Student: The target is an immunoglobulin domain-containing protein from Porphyromonadaceae, possibly just one domain of it: MKKKILLIMMLFITLSGNYKEEVKAASSLVFMETLSSTATSGPPEFSIPPKDITVKEGAVTTITTQITGTYPIKVAVYHDGEFINKAPWVTITTNQNIVAIVIKDTKVEHAGVYEIKALNDYGLTSATCKLTVTEN

The starting binder is a nanobody: QVQLVESGGGLVQPGGSLRLSCAASGSISSFFAVGWYRQAPGEQRESVASMFKAGNVAYADSVKGRFTISRDNAKNTVALQMNSLKPEDTAVYYCHAENVVGDDFRNYWGQGTQVTVSS

Computed backbone of the complex, before any changes:
């Protein structure tokens, strides 16, 4: 039922000729409904692991990842082994199965290895990526 | 706040058996994960066997069918029965427990117990 509704919305958007912007919105809707309408059961898994990123000093850093599994999924983030979920220089947000790590004013000391650990009642897993900061 | 103490390690011949036990100083029945890790010299620590809050268990591929994890919530213990031991199982074995309190992840580790499989 939800897949049929999402398919109808994508077809309608294509017929209206606003393809590029509506494809982005439809992709979000397909993504949400696919995840909502399919029981993702079991331990956490990184369906889209975090990727290495290079940013300039002072820029905004955004590290994103996608995690599937039985809700609720608890997420811990580490920077070079230090737990940072409550650090004042980073904001960690979750929207459905997307985790975003945001550093609004990236400094050279924020460079390093970021580990994202996810756990639920069924298991735990982690993934890492490197942040490289180029000086101005 | 929870202390973990391992026992049952030792020297055993290939094909032998050992039973490791981990005693917890408090209740671990509601923890998200309890289990065993091992580390051989020069290697990274690896998960061996884990029991999760839902009651399901996971084993490393190298130990499936040979090792069995169990827990006794009344005694606050976690055990690892290790059968058909191989020289490759030689390592320090660590009891591990993980919980989440609010937004804080809490990891607890024992001191480790040596298992040596050698003829």
């Amino acid at each position: 039922m939800k897949k049929k509704i999402l398919l109808i919305m994508m077809l309608f958007i294509t017929l209206s000729g606003n393809y590029k912007e509506e494809v982005k919105a439809a992709s979000s809707l397909v993504f949400m409904e696919t995840l909502s309408s399919t029981a993702t059961s079991g331990p956490p898994e990184f369906s889209i692991p975090p990727k290495d990123i290079t940013v300039k000093e002072g820029a905004v850093t955004t590290i994103t990842t996608q995690i599937t599994g039985t809700y609720p999924i608890k997420v811990a983030v580490y920077h070079d082994g230090e737990f940072i979920n409550k650090a004042p220089w980073v904001t960690i947000t979750t929207n459905q199965n997307i985790v975003a790590i945001v550093i609004k004013d990236t400094k050279v000391e924020h460079a390093g290895v970021y580990e994202i650990k996810a756990l639920n009642d069924y298991g735990l897993t982690s993934a890492t990526c490197k942040l490289t900061v180029t000086e101005n | 706040q929870v202390q973990l103490v391992e026992s049952g390690g030792g020297l055993v011949q290939p094909g032998g058996s050992l039973r490791l036990s981990c005693a917890a100083s408090g209740s671990i029945s509601s923890f998200f994960a309890v289990g065993w890790y091992r580390q051989a010299p020069g290697e990274q620590r690896e998960s061996v066997a884990s029991m999760f809050k839902a009651g399901n268990v996971a084993y490393a591929d190298s130990v499936k069918g040979r090792f069995t994890i169990s827990r006794d919530n009344a005694k606050n213990t976690v055990a690892l029965q290790m059968n058909s031991l191989k020289p490759e199982d030689t390592a320090v074995y660590y009891c591990h427990a993980e919980n989440v309190v609010g937004d804080d992840f809490r990891n607890y580790w024992g001191q480790g117990t040596q298992v040596t499989v050698s003829s």

Numbering sequentially along each chain, where do they meet?

Tutor: The site spans the target's strand residues Lys74 to Tyr78 and Lys117 to Leu124, with adjoining loops, including a turn at Asp121 and Tyr122. The binder's CDR2 lies along that turn, while Phe32 in CDR1 and Val100 and Phe105 in CDR3 rest on the strands. All structures and binding changes here are computed, not measured. Each variant is compared with the reference, the best design so far.

Student: What does changing the binder's Asn56 to Val do?

Tutor: Predicted binding is much weaker. Asn56 packs against the target's Tyr122 and hydrogen-bonds to its backbone. Valine's side chain cannot make that bond, a plausible cause, though the variant has no reliable pose to inspect.

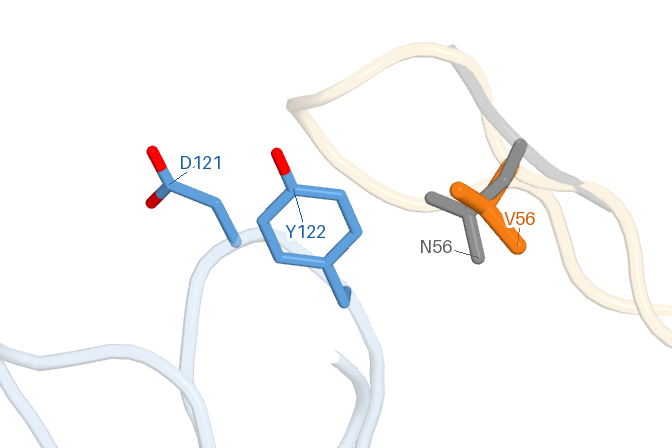
Asn56 to Val, overlaid on the earlier pose near Asp121 and Tyr122, with the old side chain gray, the new one orange and target residues blue. The close-ups each come from a single predicted structure, whose polar contacts are dashed; the description keeps to bonds found in a majority of the models.

Student: What about Phe32 to Leu, Asn56 to Tyr and Asn107 to Phe?

Tutor: Together they are expected to hurt badly. The binder gives up a ring lying on the target's Lys74, Leu119 and Asn120, and again loses the Asn56 amide. Asn107, in CDR3, only grazes the target's Lys117. With no dependable pose, the blame cannot be divided.

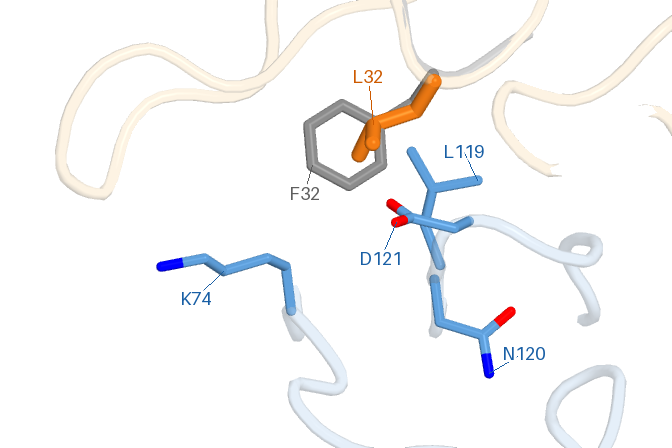
Phe32 to Leu beside the target's Lys74, Leu119, Asn120 and Asp121.

Student: And Phe105 to Tyr alone?

Tutor: Predicted affinity is lower. Phe105 covers the target's Val75, Ala76 and Leu119 and lies against Lys74 and Lys117, whose long carbon chains can support a ring. An added hydroxyl may be awkward there, but the variant's placement is uncertain.

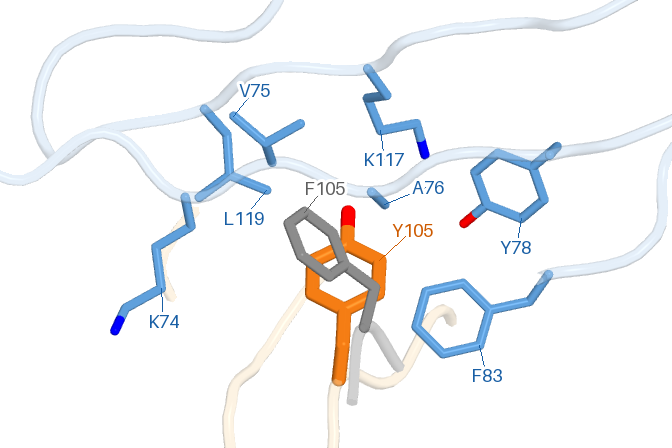
Phe105 to Tyr, overlaid on the earlier pose near the target's Lys74, Ala76, Lys117 and Leu119.

Student: Suppose we combine Phe32 to Trp, Phe52 to Thr and Phe105 to Leu.

Tutor: Predicted binding is far weaker, and no convincing pose emerges. The binder's Phe52 normally covers the target's Tyr122, Gly123 and Leu124. Shrinking it and Phe105 probably removes nonpolar packing, while tryptophan may crowd position 32.

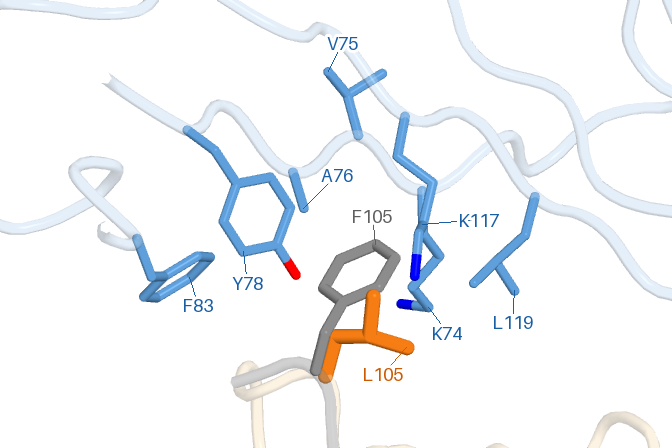
Phe105 to Leu, overlaid on the earlier pose near the target's Lys74, Ala76, Lys117 and Leu119.

Student: How about Phe32 to Tyr, Lys53 to Arg and Ala54 to Ser?

Tutor: Predicted affinity is higher, so this becomes the reference. Binder positions 53 and 54 keep their backbone hydrogen bonds to the target's Asp121. Arg53 adds a salt bridge to it, and Ser54's hydroxyl bonds to its backbone. Tyr32 stays on the target's Lys74 and Leu119 but leaves Asn120. The extra polar contacts may explain the gain, though no edit is isolated.

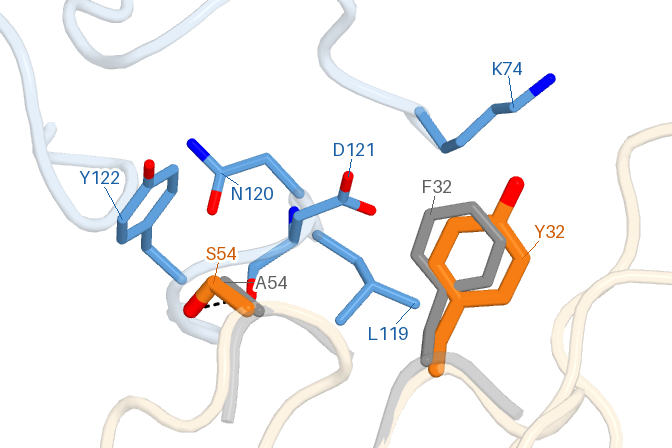
Phe32 to Tyr and Ala54 to Ser with the target's Lys74, Leu119, Asp121 and Tyr122.

Student: What happens with Gly102 to Asp, in CDR3?

Tutor: It is expected to help, and it carries forward. Glycine makes no steady contact, whereas aspartate brushes the target's Phe83 and Lys86. Meanwhile the binder's Glu98 loses its salt bridge to the target's Lys117. These contacts hardly explain the gain; attraction to Lys86 or a less floppy loop might.

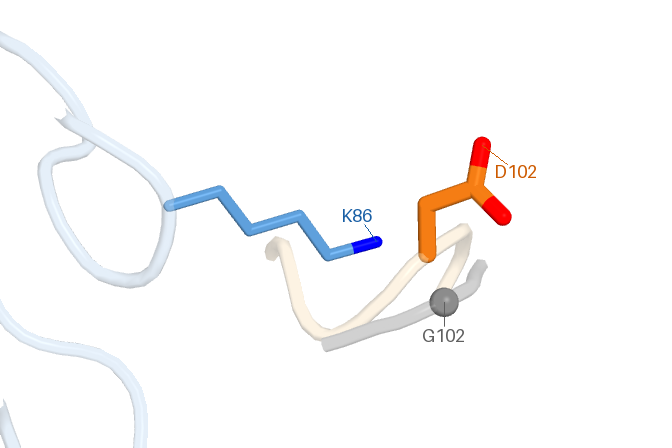
Gly102 to Asp near the target's Lys86.

Student: Then Asp102 to Tyr with Phe105 to Leu?

Tutor: Predicted affinity is much lower. In the reference, Phe105 now also reaches the target's Ala118 and Leu124, and its backbone bonds to Tyr78. Leucine keeps only Ala76, Lys117 and Leu119, and the binder's Tyr102 finds no lasting partner. Leucine seems too small for this patch, though either edit may contribute.

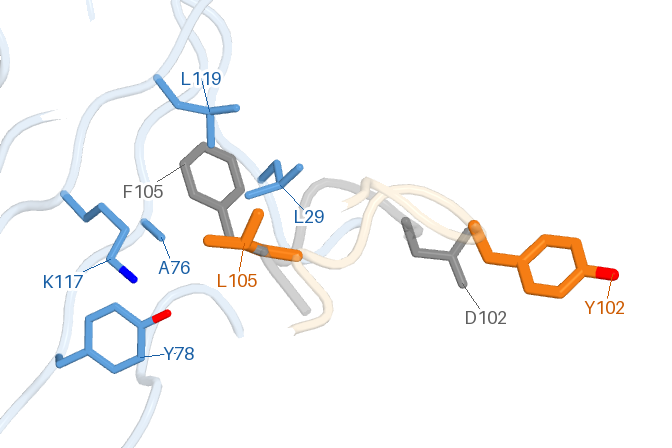
Phe105 to Leu and Asp102 to Tyr, with the old binder overlaid on the new pose, near the target's Ala76, Lys117 and Leu119.

Student: What does Val100 to Leu give?

Tutor: Weaker predicted binding. Valine rests on the target's Lys74; leucine also reaches Leu119, and the binder's Glu98 regains its salt bridge. However, the binder's Phe105 loses the target's Lys74, Val75 and Ala118. Leucine's shape may push that ring out of its seat.

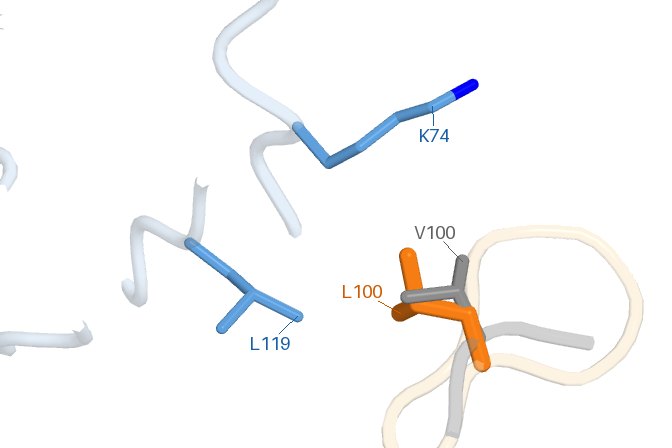
Val100 to Leu beside the target's Lys74 and Leu119.

Student: And Glu98 to Leu with Asp103 to Glu?

Tutor: Predicted binding is stronger, making this the reference. Glu98 only skims the target's Leu124, whereas Leu98 packs on Leu119, which the binder's Phe52 now reaches too. Asp103's glancing contacts give way to Glu103 packing on the target's Phe83 and Lys86 and hydrogen-bonding to Asn85. Nonpolar cover for Leu119 and a longer reach at 103 are both possible reasons.

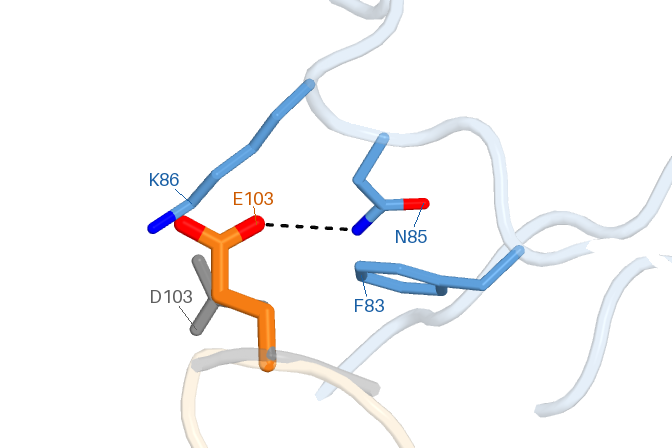
Asp103 to Glu with the target's Phe83, Asn85 and Lys86.

Student: What about Ser54 to Leu and Val100 to Ile?

Tutor: The pair is expected to hurt considerably. Leu54 still packs on the target's Asp121 and Tyr122, but the hydrogen bonds from binder positions 53 and 54 to Asp121 vanish. Ile100 keeps the target's Lys74 and adds Leu119. A bulky residue disturbing the backbone pairing at the turn looks the likelier cause.

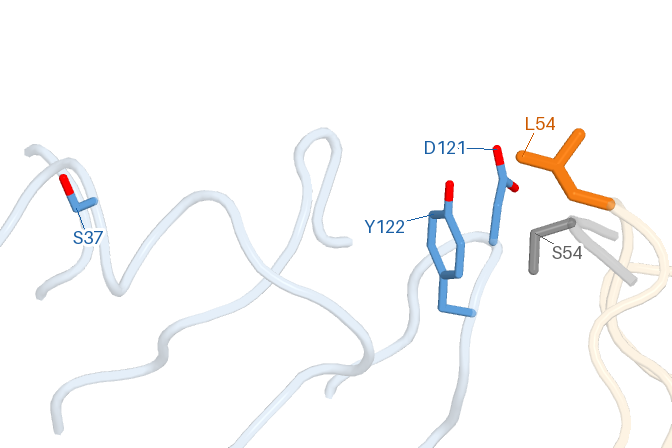
Ser54 to Leu near the target's Asp121 and Tyr122.

Student: How does Glu103 to Gly fare?

Tutor: Predicted affinity is about the same, so the reference stays. Glycine loses the bond to the target's Asn85 and the packing on Lys86, and merely brushes Ala76 and Phe83. Glu103's contacts thus seem dispensable, which hints that Leu98 mattered more when the two arrived together.

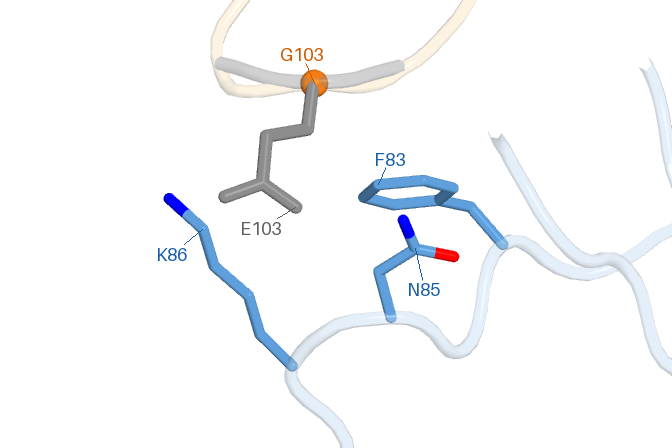
Glu103 to Gly beside the target's Phe83, Asn85 and Lys86.

Student: And Glu103 to Val with Phe105 to Trp?

Tutor: Predicted binding is weaker. Val103 keeps only the target's Lys86. Trp105 reaches the target's Phe83 but loses Ala118 and the backbone bond to Tyr78. Other contacts the reference now makes also disappear: the binder's Asp102 salt bridge to the target's Lys86, and the binder's Asp104 bonding to the target's Tyr78 and packing on Phe83. The larger ring or the branched valine may distort the loop.

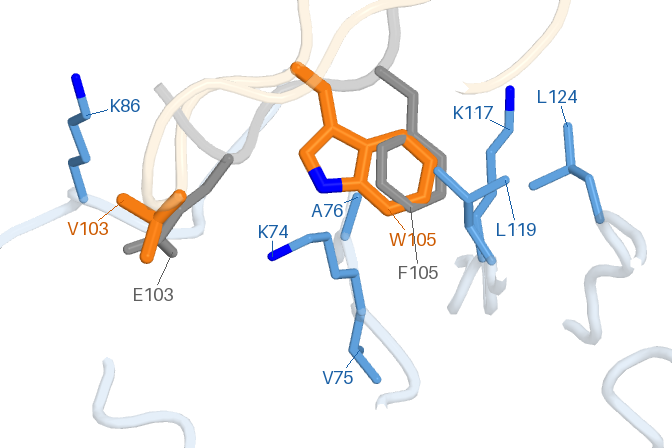
Phe105 to Trp and Glu103 to Val with the target's Lys74, Ala76, Lys86 and Leu119.

Student: What if we make Asp102 to His, Glu103 to Gln and Asp104 to Val?

Tutor: Predicted affinity falls sharply. The pose shifts, His102 and Val104 have no steady contacts, and Gln103 lands on the target's Ser27. The binder's Phe105 loses the target's Val75 and Tyr78, and its Phe52 leaves Leu119. Removing all this negative charge near the target's lysines, or the hydrogen-bonding group at 104, may unsettle CDR3.

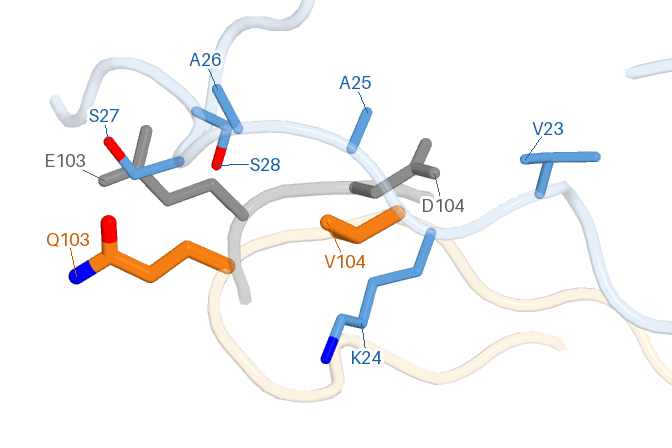
Glu103 to Gln and Asp104 to Val, with the old binder overlaid on the new pose, near the target's Val23 to Ser28.

Student: How about Tyr32 to Phe, Asp102 to His and Asp104 to Asn?

Tutor: Predicted binding is essentially unchanged, and the reference stands. Phe32 covers the target's Lys74 and Leu119 as tyrosine does. His102 loses the salt bridge, but Asn104 preserves the bond to the target's Tyr78 and the packing on Phe83. This suggests that hydrogen bonding at 104 matters more than charge at either 102 or 104.

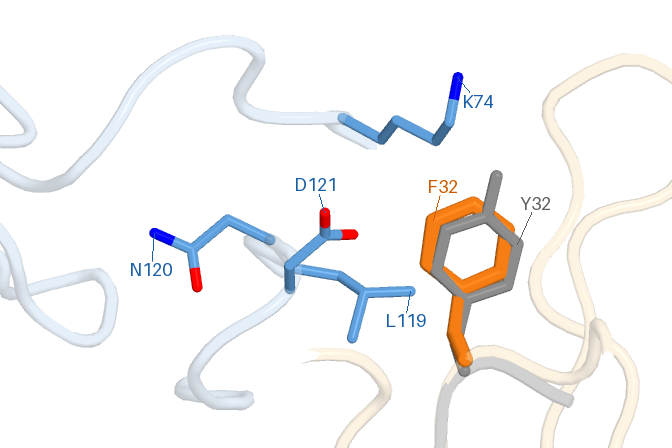
Tyr32 to Phe beside the target's Lys74, Leu119, Asn120 and Asp121.

Student: What does Val100 to Ile do alone?

Tutor: It leaves predicted affinity roughly level and is not kept. Isoleucine adds contact with the target's Leu119, while the binder's Tyr32 loses the target's Lys74. Branching near the backbone, like valine, it may fit where leucine does not. This also points to Leu54 as the main problem in the earlier pair.

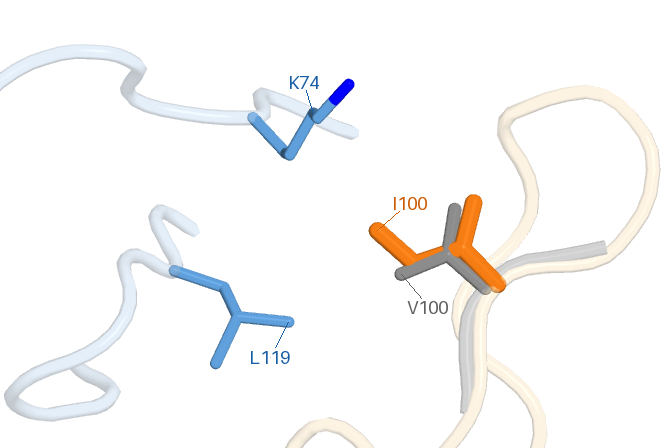
Val100 to Ile beside the target's Lys74 and Leu119.

Student: And Asp102 to Glu, Glu103 to Ile and Phe105 to Tyr?

Tutor: These are expected to hurt greatly. The pose moves, with binder positions 102 and 103 leaving the target's Lys86 to bond through their backbones to its Ser28. Tyr105 bonds to the backbone of the target's Lys74 and Lys117 but loses Val75 and Tyr78, and the binder's Phe52 leaves Leu119. The new bonds apparently cannot repay the lost fit.

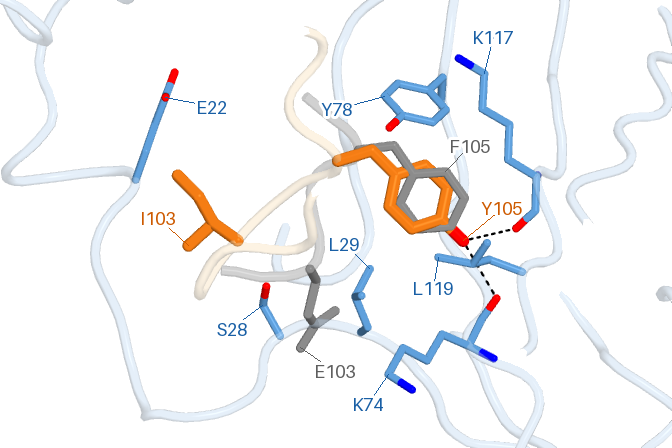
Phe105 to Tyr and Glu103 to Ile, with the old binder overlaid on the new pose, near the target's Ser28, Leu29, Lys74 and Lys117.

Student: What about Leu98 to Val with Phe105 to Tyr?

Tutor: Predicted affinity is lower. The shorter Val98 scarcely reaches the target's Leu119. Tyr105 hydrogen-bonds to the target's backbone at Lys74 and Lys117 to Leu119, yet no longer packs on Lys74, Val75 or Ala118. Both edits sacrifice packing, which may outweigh the polar gains.

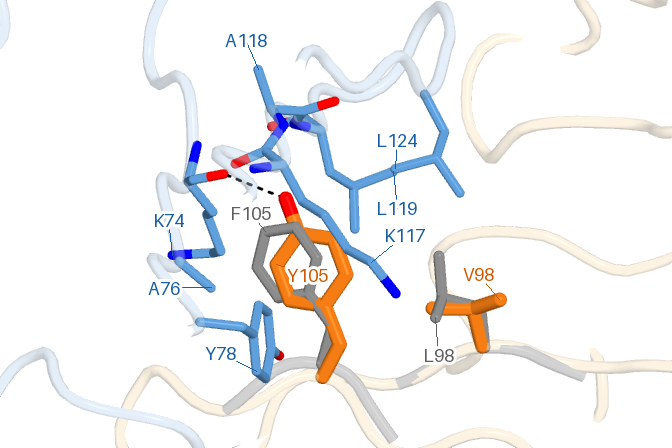
Phe105 to Tyr and Leu98 to Val with the target's Lys74, Ala76, Lys117 and Leu119.

Student: Which design comes out best overall?

Tutor: The one carrying Tyr32, Arg53, Ser54, Leu98, Asp102 and Glu103. Its predicted binding is much stronger than the start's, with a confidently modelled interface: QVQLVESGGGLVQPGGSLRLSCAASGSISSFYAVGWYRQAPGEQRESVASMFRSGNVAYADSVKGRFTISRDNAKNTVALQMNSLKPEDTAVYYCHALNVVDEDFRNYWGQGTQVTVSS

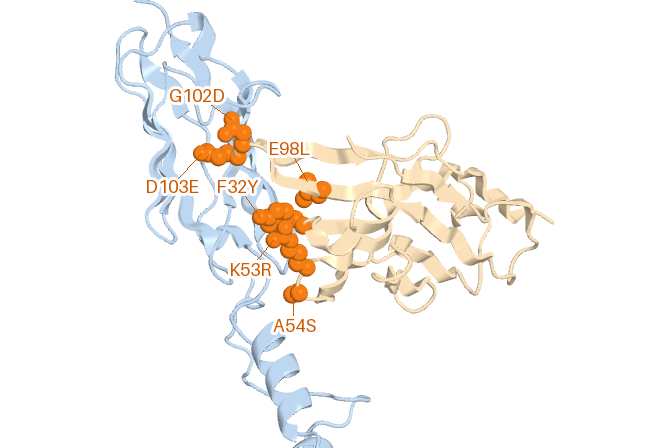
The final complex, with the target pale blue, the binder pale orange and side chains that differ from the start as orange spheres.

Student: So what does this target want from a binder?

Tutor: The predictions favor nonpolar cover around the target's Lys74, Ala76 and Leu119. On the binder, that means Phe105 above all, supported by Leu98, Phe52, Phe or Tyr at 32, and Val or Ile at 100.

At the target's Asp121 and Tyr122, they favor backbone pairing through binder positions 53 and 54, a small residue such as serine at 54, and Asn56's hydrogen bond. Arg53's salt bridge is absent from the final model, so it may be incidental. The target's Tyr78 seems to want a partner such as Asp or Asn at binder position 104. Asp102 is favored over glycine, but both it and Glu103 appear replaceable in some settings.

The predictions argue against replacing Phe105 or Asn56, adding bulk at 54, placing leucine at 100, or stripping the whole acidic stretch from 102 to 104. Above all, they discourage gaining a contact at the cost of unseating Phe105 or breaking the backbone pairing.